A binder for the anti-sigma factor antagonist of Paracoccus must solve a problem of mixed chemistry. The site is largely helical, with nonpolar side chains lying among small hydroxyl-bearing residues and charged groups. Covering nonpolar surface releases ordered water, but covering a polar group costs energy unless it finds a new partner. Every structure and every effect on binding described here comes from computation, not experiment.

The target sequence, which may be one domain of the protein, is: MELAATDDGETTLITLQETRIDAANATYFKDRMREVIADHGKPVLLDLCRVDFMDSSGLGALIAVLKGMPPGLTLTLCNATSNVQRVFKLTRMDSVFRILPSHKQDETG

The starting binder is a helical miniprotein of 68 residues: SEREERFMRAEGIFEELLERGIDIEAYMEENFTPEQRRAYRRFLEALERLDGDEFAQALDDFFEALLN

Predicted structure:
């Protein structure tokens, strides 16, 4: 599981480098996220711009990351692609996740 | 993969029902077994509890029900 993490002093920006989070890598995604979050100890902004597919295993792993957040630290999602946004809406992920609005600079154009 | 293709087909069916304004609970009363209907409620309840393993299992069960 390939993650890029950058601190800005108040927040850790984690960018998923994978295009898919599914049954093949969901456990690695969860474990790697836990390691990075523990190492940095700051609120997390998870950038999903490269992810264009999540199945039930991937969604379940993402939920587990949220449940495992250290007390007082938040997890915010941003830049989900259209495919991932659709599954988030269908499964009500926005009922428990803080999801930022889409990034407008990346419009095709 | 075959599992991914089934997931995507089920996702499409679910999206169509929601876009048409279909009451999912009523649709399931008419078309699913009690066990299949429970899978829908289970994944929403698992989400509320942040139970990722149960969520994944229940969502898979619900999506498989949509394909049958």
């Amino acid at each position: 599981m390939e993650l890029a993490a950058t601190d800005d002093g108040e927040t850790t920006l984690i960018t998923l480098q994978e295009t898919r989070i599914d049954a093949a890598n969901a456990t690695y995604f969860k474990d790697r996220m836990r390691e990075v979050i523990a190492d940095h100890g700051k609120p997390v902004l998870l950038d999903l711009c490269r992810v264009d597919f999540m199945d039930s295993s991937g969604l379940g792993a993402l939920i587990a990351v949220l449940k495992g957040m250290p007390p007082g630290l938040t997890l915010t999602l941003c830049n989900a692609t259209s495919n991932v946004q659709r599954v988030f809406k269908l499964t009500r992920m926005d009922s428990v996740f803080r999801i930022l609005p889409s990034h407008k600079q990346d419009e095709t154009g | 993969s075959e599992r991914e293709e089934r997931f995507m087909r089920a996702e499409g069916i679910f999206e169509e029902l929601l876009e048409r304004g279909i009451d999912i609970e009523a649709y399931m009363e008419e078309n699913f077994t009690p066990e299949q209907r429970r899978a829908y409620r289970r994944f929403l309840e698992a989400l509320e509890r942040l139970d990722g393993d149960e969520f994944a299992q229940a969502l898979d069960d619900f999506f498989e029900a949509l394909l049958n």

In the starting model, the binder's helix 1 runs past the target's F53, V87 and L90, while helices 3 and 4 and the loop between them face the target's I63, T91 and their neighbors. Each mutant carries one replacement and is compared with the incumbent, the best design so far, which is initially the starting binder.

Provided E15->P is present, the binder's hold on the target is predicted to loosen. In helix 1, E15 forms a salt bridge with the target's R86 and lies against its L90. Proline still touches R86 but gives up both the bridge and L90. It also lacks the amide hydrogen that a helical backbone needs, so lost charge pairing and a disturbed helix may both contribute. The starting design remains the incumbent.

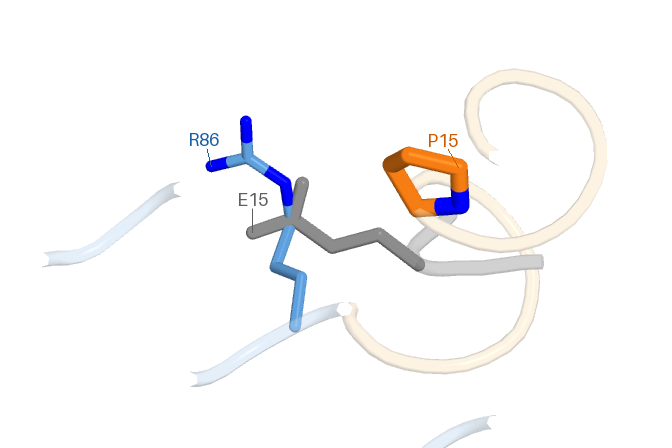
E15->P beside the target's R86, with the old binder laid onto the new pose; in the close-ups, the old side chain is gray, the new one orange and the target's residues blue. Here and below, any dashes link polar atoms that lie close in one sampled model; a bond that most other predictions lack is treated as absent in the text.

F55->L is computed to be unfavorable for binding. From helix 4, the phenyl ring spans the target's L59, I63 and T91, whereas leucine reaches only L59. Both side chains are hydrophobic, which suggests that this position also needs the reach and breadth of a ring. F55 stays.

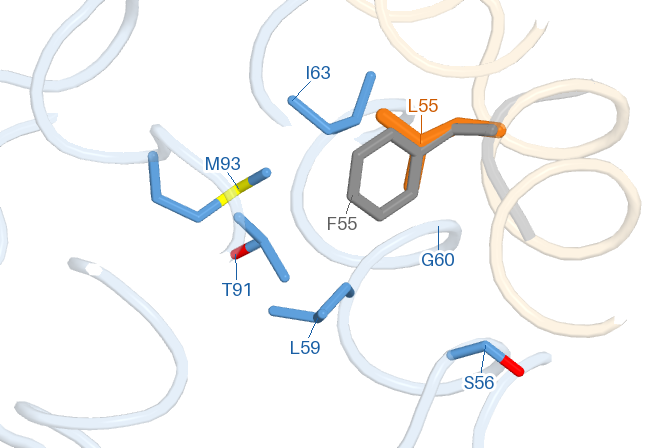
F55->L among the target's L59, I63, T91 and M93.

After G52->H, the model shows a loss in affinity relative to the incumbent. G52, in helix 4, only grazes the target's G60 and I63. Histidine presses against both and adds A64, while across the interface the binder's E11 and E15 slip away from the target's L90. One reading is that a side chain here wedges the partners out of their preferred alignment, so that more local contact gives a poorer overall fit. Glycine is kept.

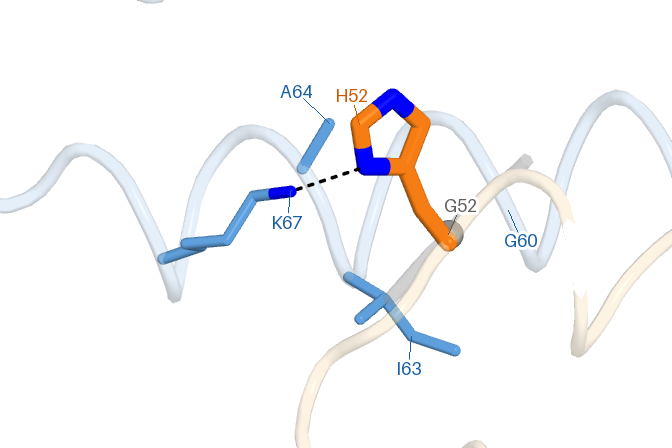
G52->H facing the target's G60, I63, A64 and K67.

With L59->S, the binder's predicted hold loosens sharply. The binder's L59, in helix 4, bridges the target's S56 and T91. Serine keeps only a faint contact with S56, and the binder's A56 loses that residue too. A short polar group probably leaves a gap where leucine excluded water, and the mutant is discarded.

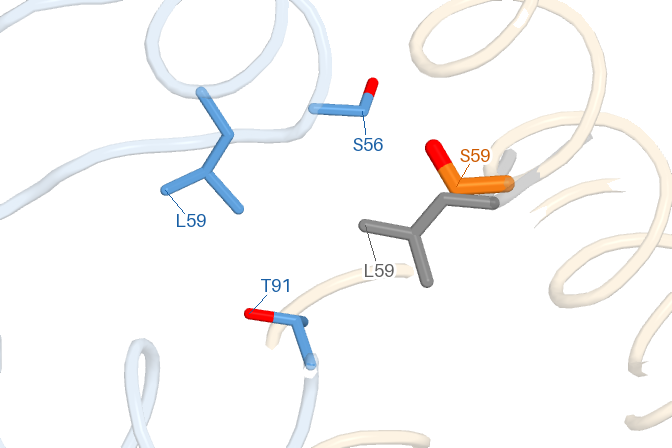
The binder's L59->S with the target's S56, L59 and T91.

L50->M is unfavorable for predicted binding. From the loop between helices 3 and 4, L50 nestles among the target's I63, L66, K67 and V96. Methionine retains L66 and K67 but misses I63 and V96. Its unbranched, flexible chain appears to fill this spot less well than a compact, branched one, so leucine stays.

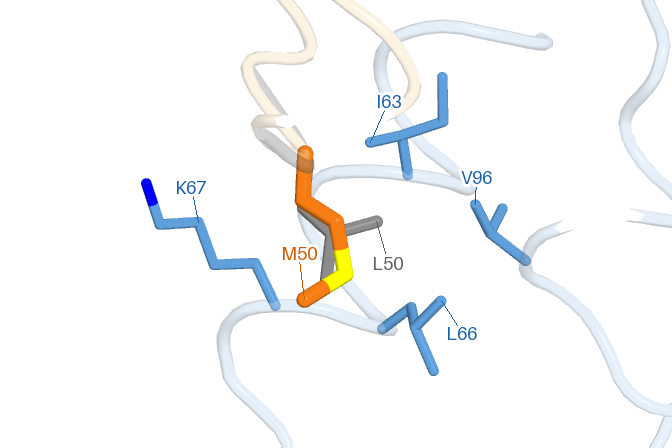
L50->M among the target's I63, L66, K67 and V96.

After Y40->W, the binder is expected to have less affinity than the incumbent. Y40, in helix 3, just brushes the target's R92, and the larger indole makes fuller contact with it. Elsewhere the binder's E15 loses the target's L90, while R3 and F7 gain contacts. These mixed changes do not clearly explain the loss. The incumbent is unchanged.

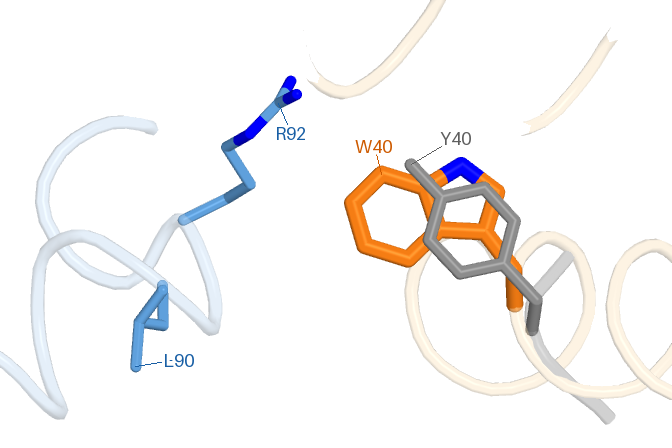
Y40->W near the target's L90 and R92.

Provided F55->I is present, the modelled hold becomes far looser. Isoleucine keeps the target's I63 but loses its L59 and T91, and the binder's helix 1 sheds contacts with the target's F53, V87 and L90. Like leucine, it cannot cover the surface that the ring covers. Branching next to the backbone, which is awkward in a helix, may account for the heavier penalty. F55 is again retained.

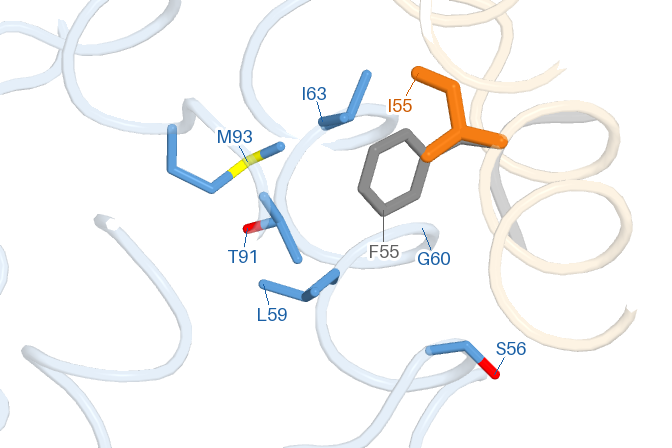
F55->I among the target's L59, I63, T91 and M93.

E11->L is computed to be favorable for binding. In helix 1, E11 holds a carboxylate near the target's nonpolar V87 and L90 and forms no salt bridge across the interface. Leucine keeps both contacts and also lies against R86. The likely benefit is that hydrocarbon now covers hydrocarbon, with no charge to strip of water. Elsewhere, the binder's Y40 gains a hydrogen bond to the target's R92, and F55 reaches the target's M93. This mutant becomes the incumbent, and L11 is carried forward.

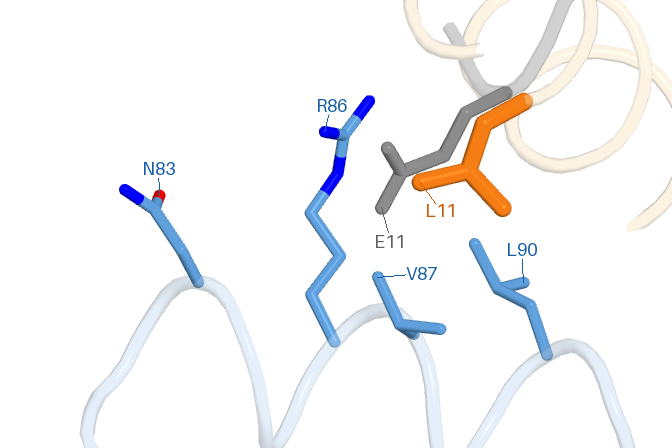
E11->L beside the target's R86, V87 and L90.

After L44->Q, predicted affinity is about level with the incumbent's. L44, in helix 3, rests against the target's R92, whereas glutamine makes no lasting contact, and the hydrogen bond from the binder's Y40 to R92 also disappears. Neither interaction with this arginine seems to contribute much. With nothing gained, L44 stays.

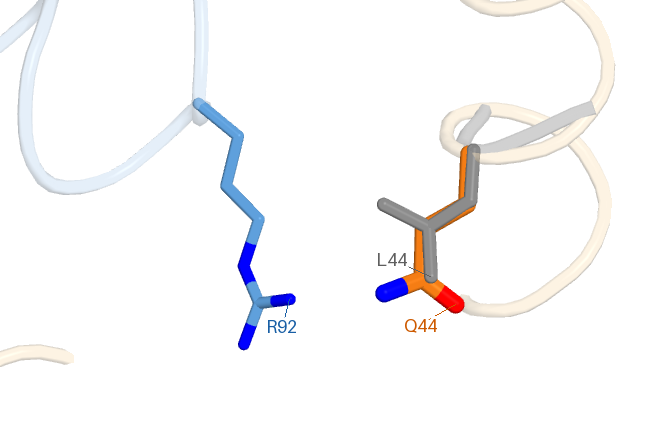
L44->Q near the target's R92.

With F7->K, the binder's hold is predicted to loosen greatly. The ring of F7 projects from helix 1 and meets the target's F53, D55, S56 and V87. Lysine merely skims D55, forming no salt bridge with it, and the binder's E4 loses contact with the target's F53. A flexible, charged chain is apparently a poor substitute for the ring, even with an acid nearby. The replacement is dropped.

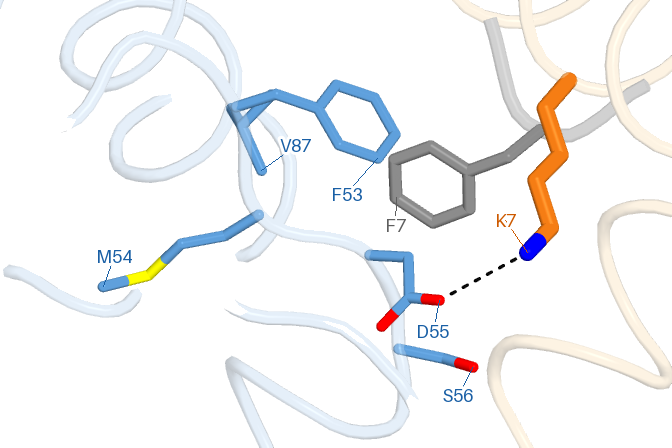
F7->K among the target's F53, D55, S56 and V87.

F7->M is strongly unfavorable for binding in the model. Methionine preserves contact with the target's F53, D55 and V87, but S56 is lost and the binder's L11 comes away from V87. So large a penalty for a nonpolar substitute suggests that the position depends on the flat, rigid shape of phenylalanine, which neither methionine nor lysine supplies. F7 stays.

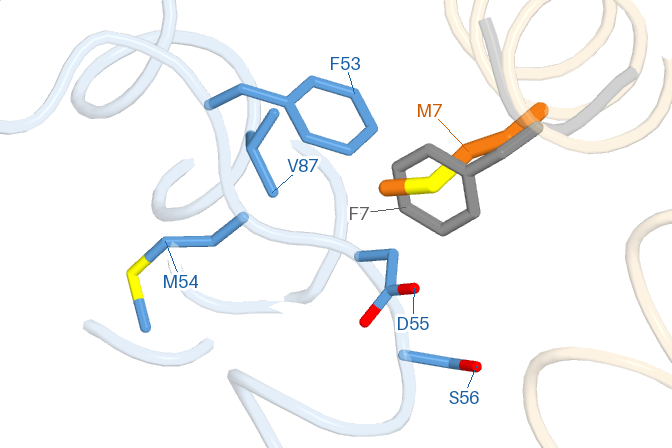
F7->M among the target's F53, D55, S56 and V87.

After M8->A, the binder shows parity in computed affinity with the incumbent. M8, in helix 1, touches the target's F53, and alanine is too short to do so. That contact is probably peripheral, since the neighboring F7 also covers F53. Adjacent residues can thus touch the same partner and differ greatly in importance. The incumbent keeps M8.

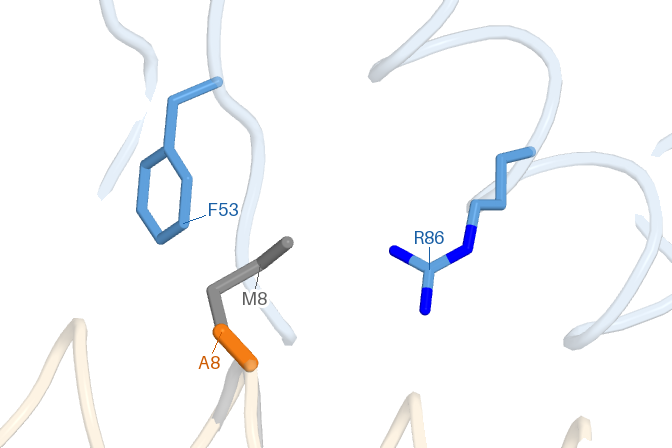
M8->A with the target's F53 and R86.

Provided L44->M is present, the binder is expected to hold the target about as firmly as the incumbent does. Methionine lies against the target's R92 just as leucine does. Together with the glutamine mutant, this points to a tolerant position where keeping or losing the contact matters little. Leucine remains.

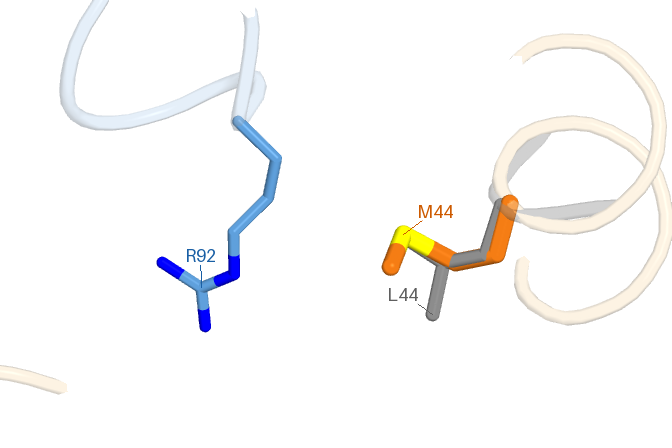
L44->M near the target's R92.

R49->E is neutral for predicted binding. In helix 3, both the arginine and the glutamate have only glancing contact with the target's K67. Reversing the charge might seem attractive near a lysine, but no salt bridge forms, presumably because the side chain stays largely in solvent. R49 is retained.

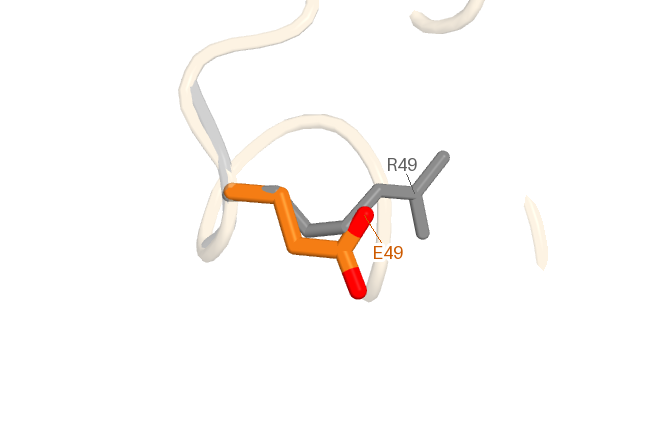
R49->E, with no target residue close enough to be drawn.

After L59->Y, the model shows a large loss in affinity relative to the incumbent. Tyrosine keeps the contacts with the target's S56 and T91 and adds the target's own L59, but the binder's F7 loses the target's D55 and S56. The bulky ring probably displaces F7 from its seat. Since serine also fares badly, the space seems suited to a nonpolar side chain of intermediate size, and leucine stays.

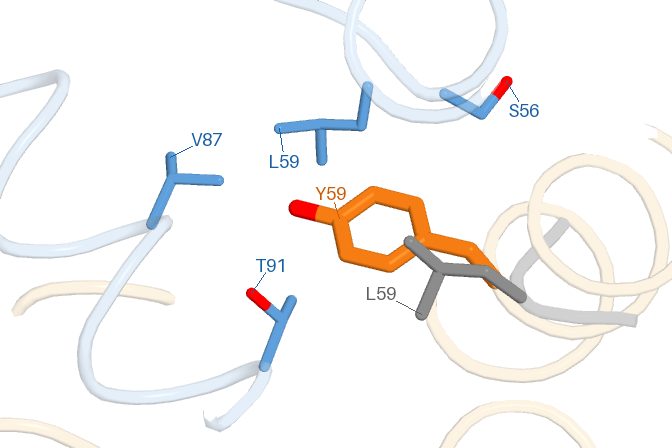
The binder's L59->Y with the target's S56, L59, V87 and T91.

With L50->I, the predicted hold is essentially unchanged. Isoleucine maintains contact with the target's I63, L66 and K67 while letting go of V96. Methionine loses I63 as well, so the comparison hints that a branched side chain against I63 matters more than reaching V96. The incumbent keeps L50.

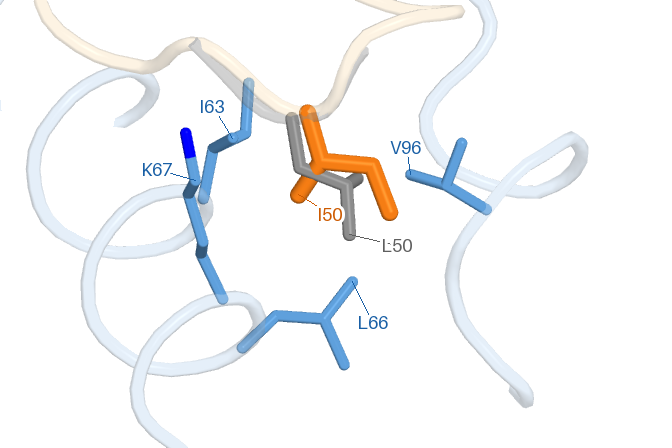
L50->I among the target's I63, L66, K67 and V96.

G52->T is computed to be unfavorable for binding. In place of glycine's light contact with the target's G60 and I63, threonine bears on G60 and A64. As with histidine, added contact accompanies a poorer result. The two helices probably approach too closely here to accommodate either side chain comfortably, and glycine is kept.

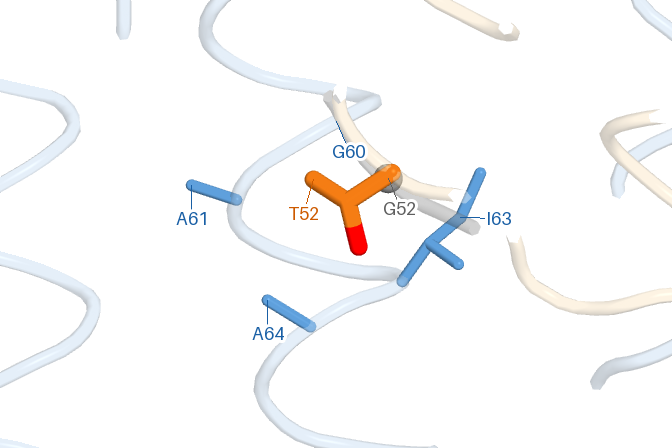
G52->T facing the target's G60, A61, I63 and A64.

After F43->W, the binder shows a predicted gain in affinity over the incumbent. In helix 3, the old and new rings both lie against the target's T91. Meanwhile the binder's L47 loses the target's M93, and the binder's L59 loses T91. The broader indole may cover T91 more completely or brace the binder's helices, but the contacts alone do not explain the gain. This mutant becomes the incumbent, carrying both L11 and W43.

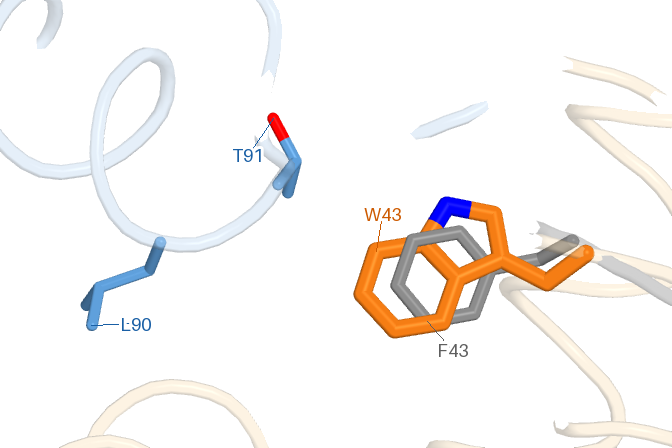
F43->W beside the target's L90 and T91.

Provided F55->Y is present, the modelled hold stays about the same. Tyrosine preserves the ring's contacts with the target's L59, I63 and M93, and its hydroxyl can account for a new hydrogen bond to the backbone of the target's T91. The binder's L59 also regains T91. The new bond may only repay the cost of removing water from the hydroxyl. Parity here, set against the losses with leucine and isoleucine, supports the inference that the aromatic ring is what counts. The incumbent keeps F55.

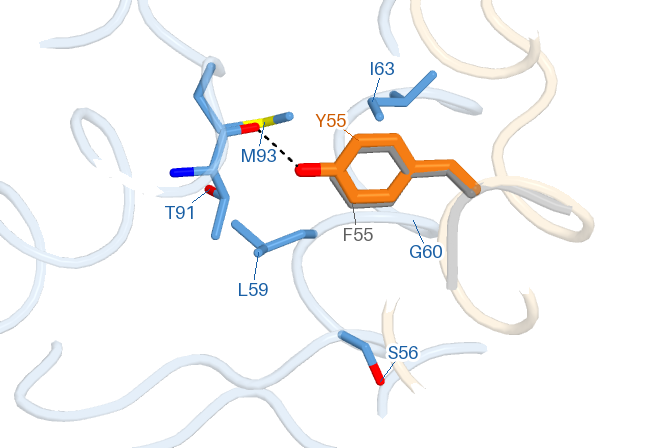
F55->Y among the target's L59, I63, T91 and M93.

The best design overall therefore combines E11->L and F43->W. It is predicted to bind far better than the starting design, and its interface is modelled with confidence.

Its sequence is: SEREERFMRALGIFEELLERGIDIEAYMEENFTPEQRRAYRRWLEALERLDGDEFAQALDDFFEALLN

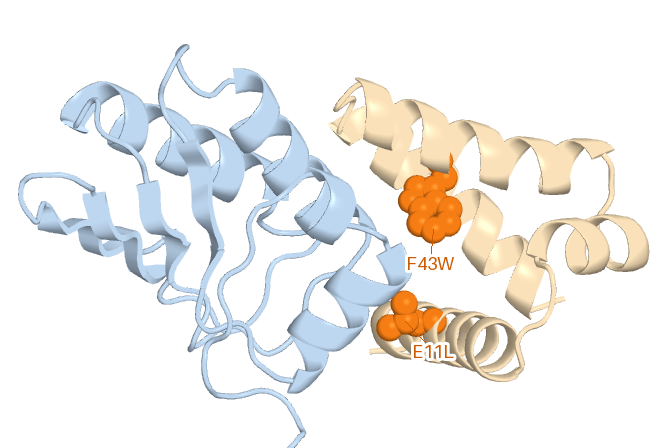
The whole final complex, with the target in pale blue, the binder in pale orange and the side chains that differ from the start, L11 and W43, as orange spheres.

Against this target, the predictions favor nonpolar side chains matched closely in shape to their surroundings. The interface rests chiefly on the binder's F7, against the target's F53 and V87; an aromatic ring at binder position 55, over the target's L59, I63 and M93; and the binder's L59, beside the target's S56. Around these, the models prefer leucine to glutamate at position 11, facing the target's V87 and L90, and tryptophan to phenylalanine at 43, against its T91. Position 50 suits leucine or isoleucine, and position 52 suits glycine. At the rim, E15 paired with the target's R86 and tyrosine at 40 each fare better than the one alternative tried, while positions 8, 44 and 49 tolerate the replacements made there.

The predictions disfavor trading the rings at 7 and 55 for aliphatic or charged chains, making position 59 much smaller or much larger, crowding position 52, placing methionine at 50 and putting proline at 15. An added contact is no guarantee of a gain in predicted affinity, particularly when it displaces contacts elsewhere.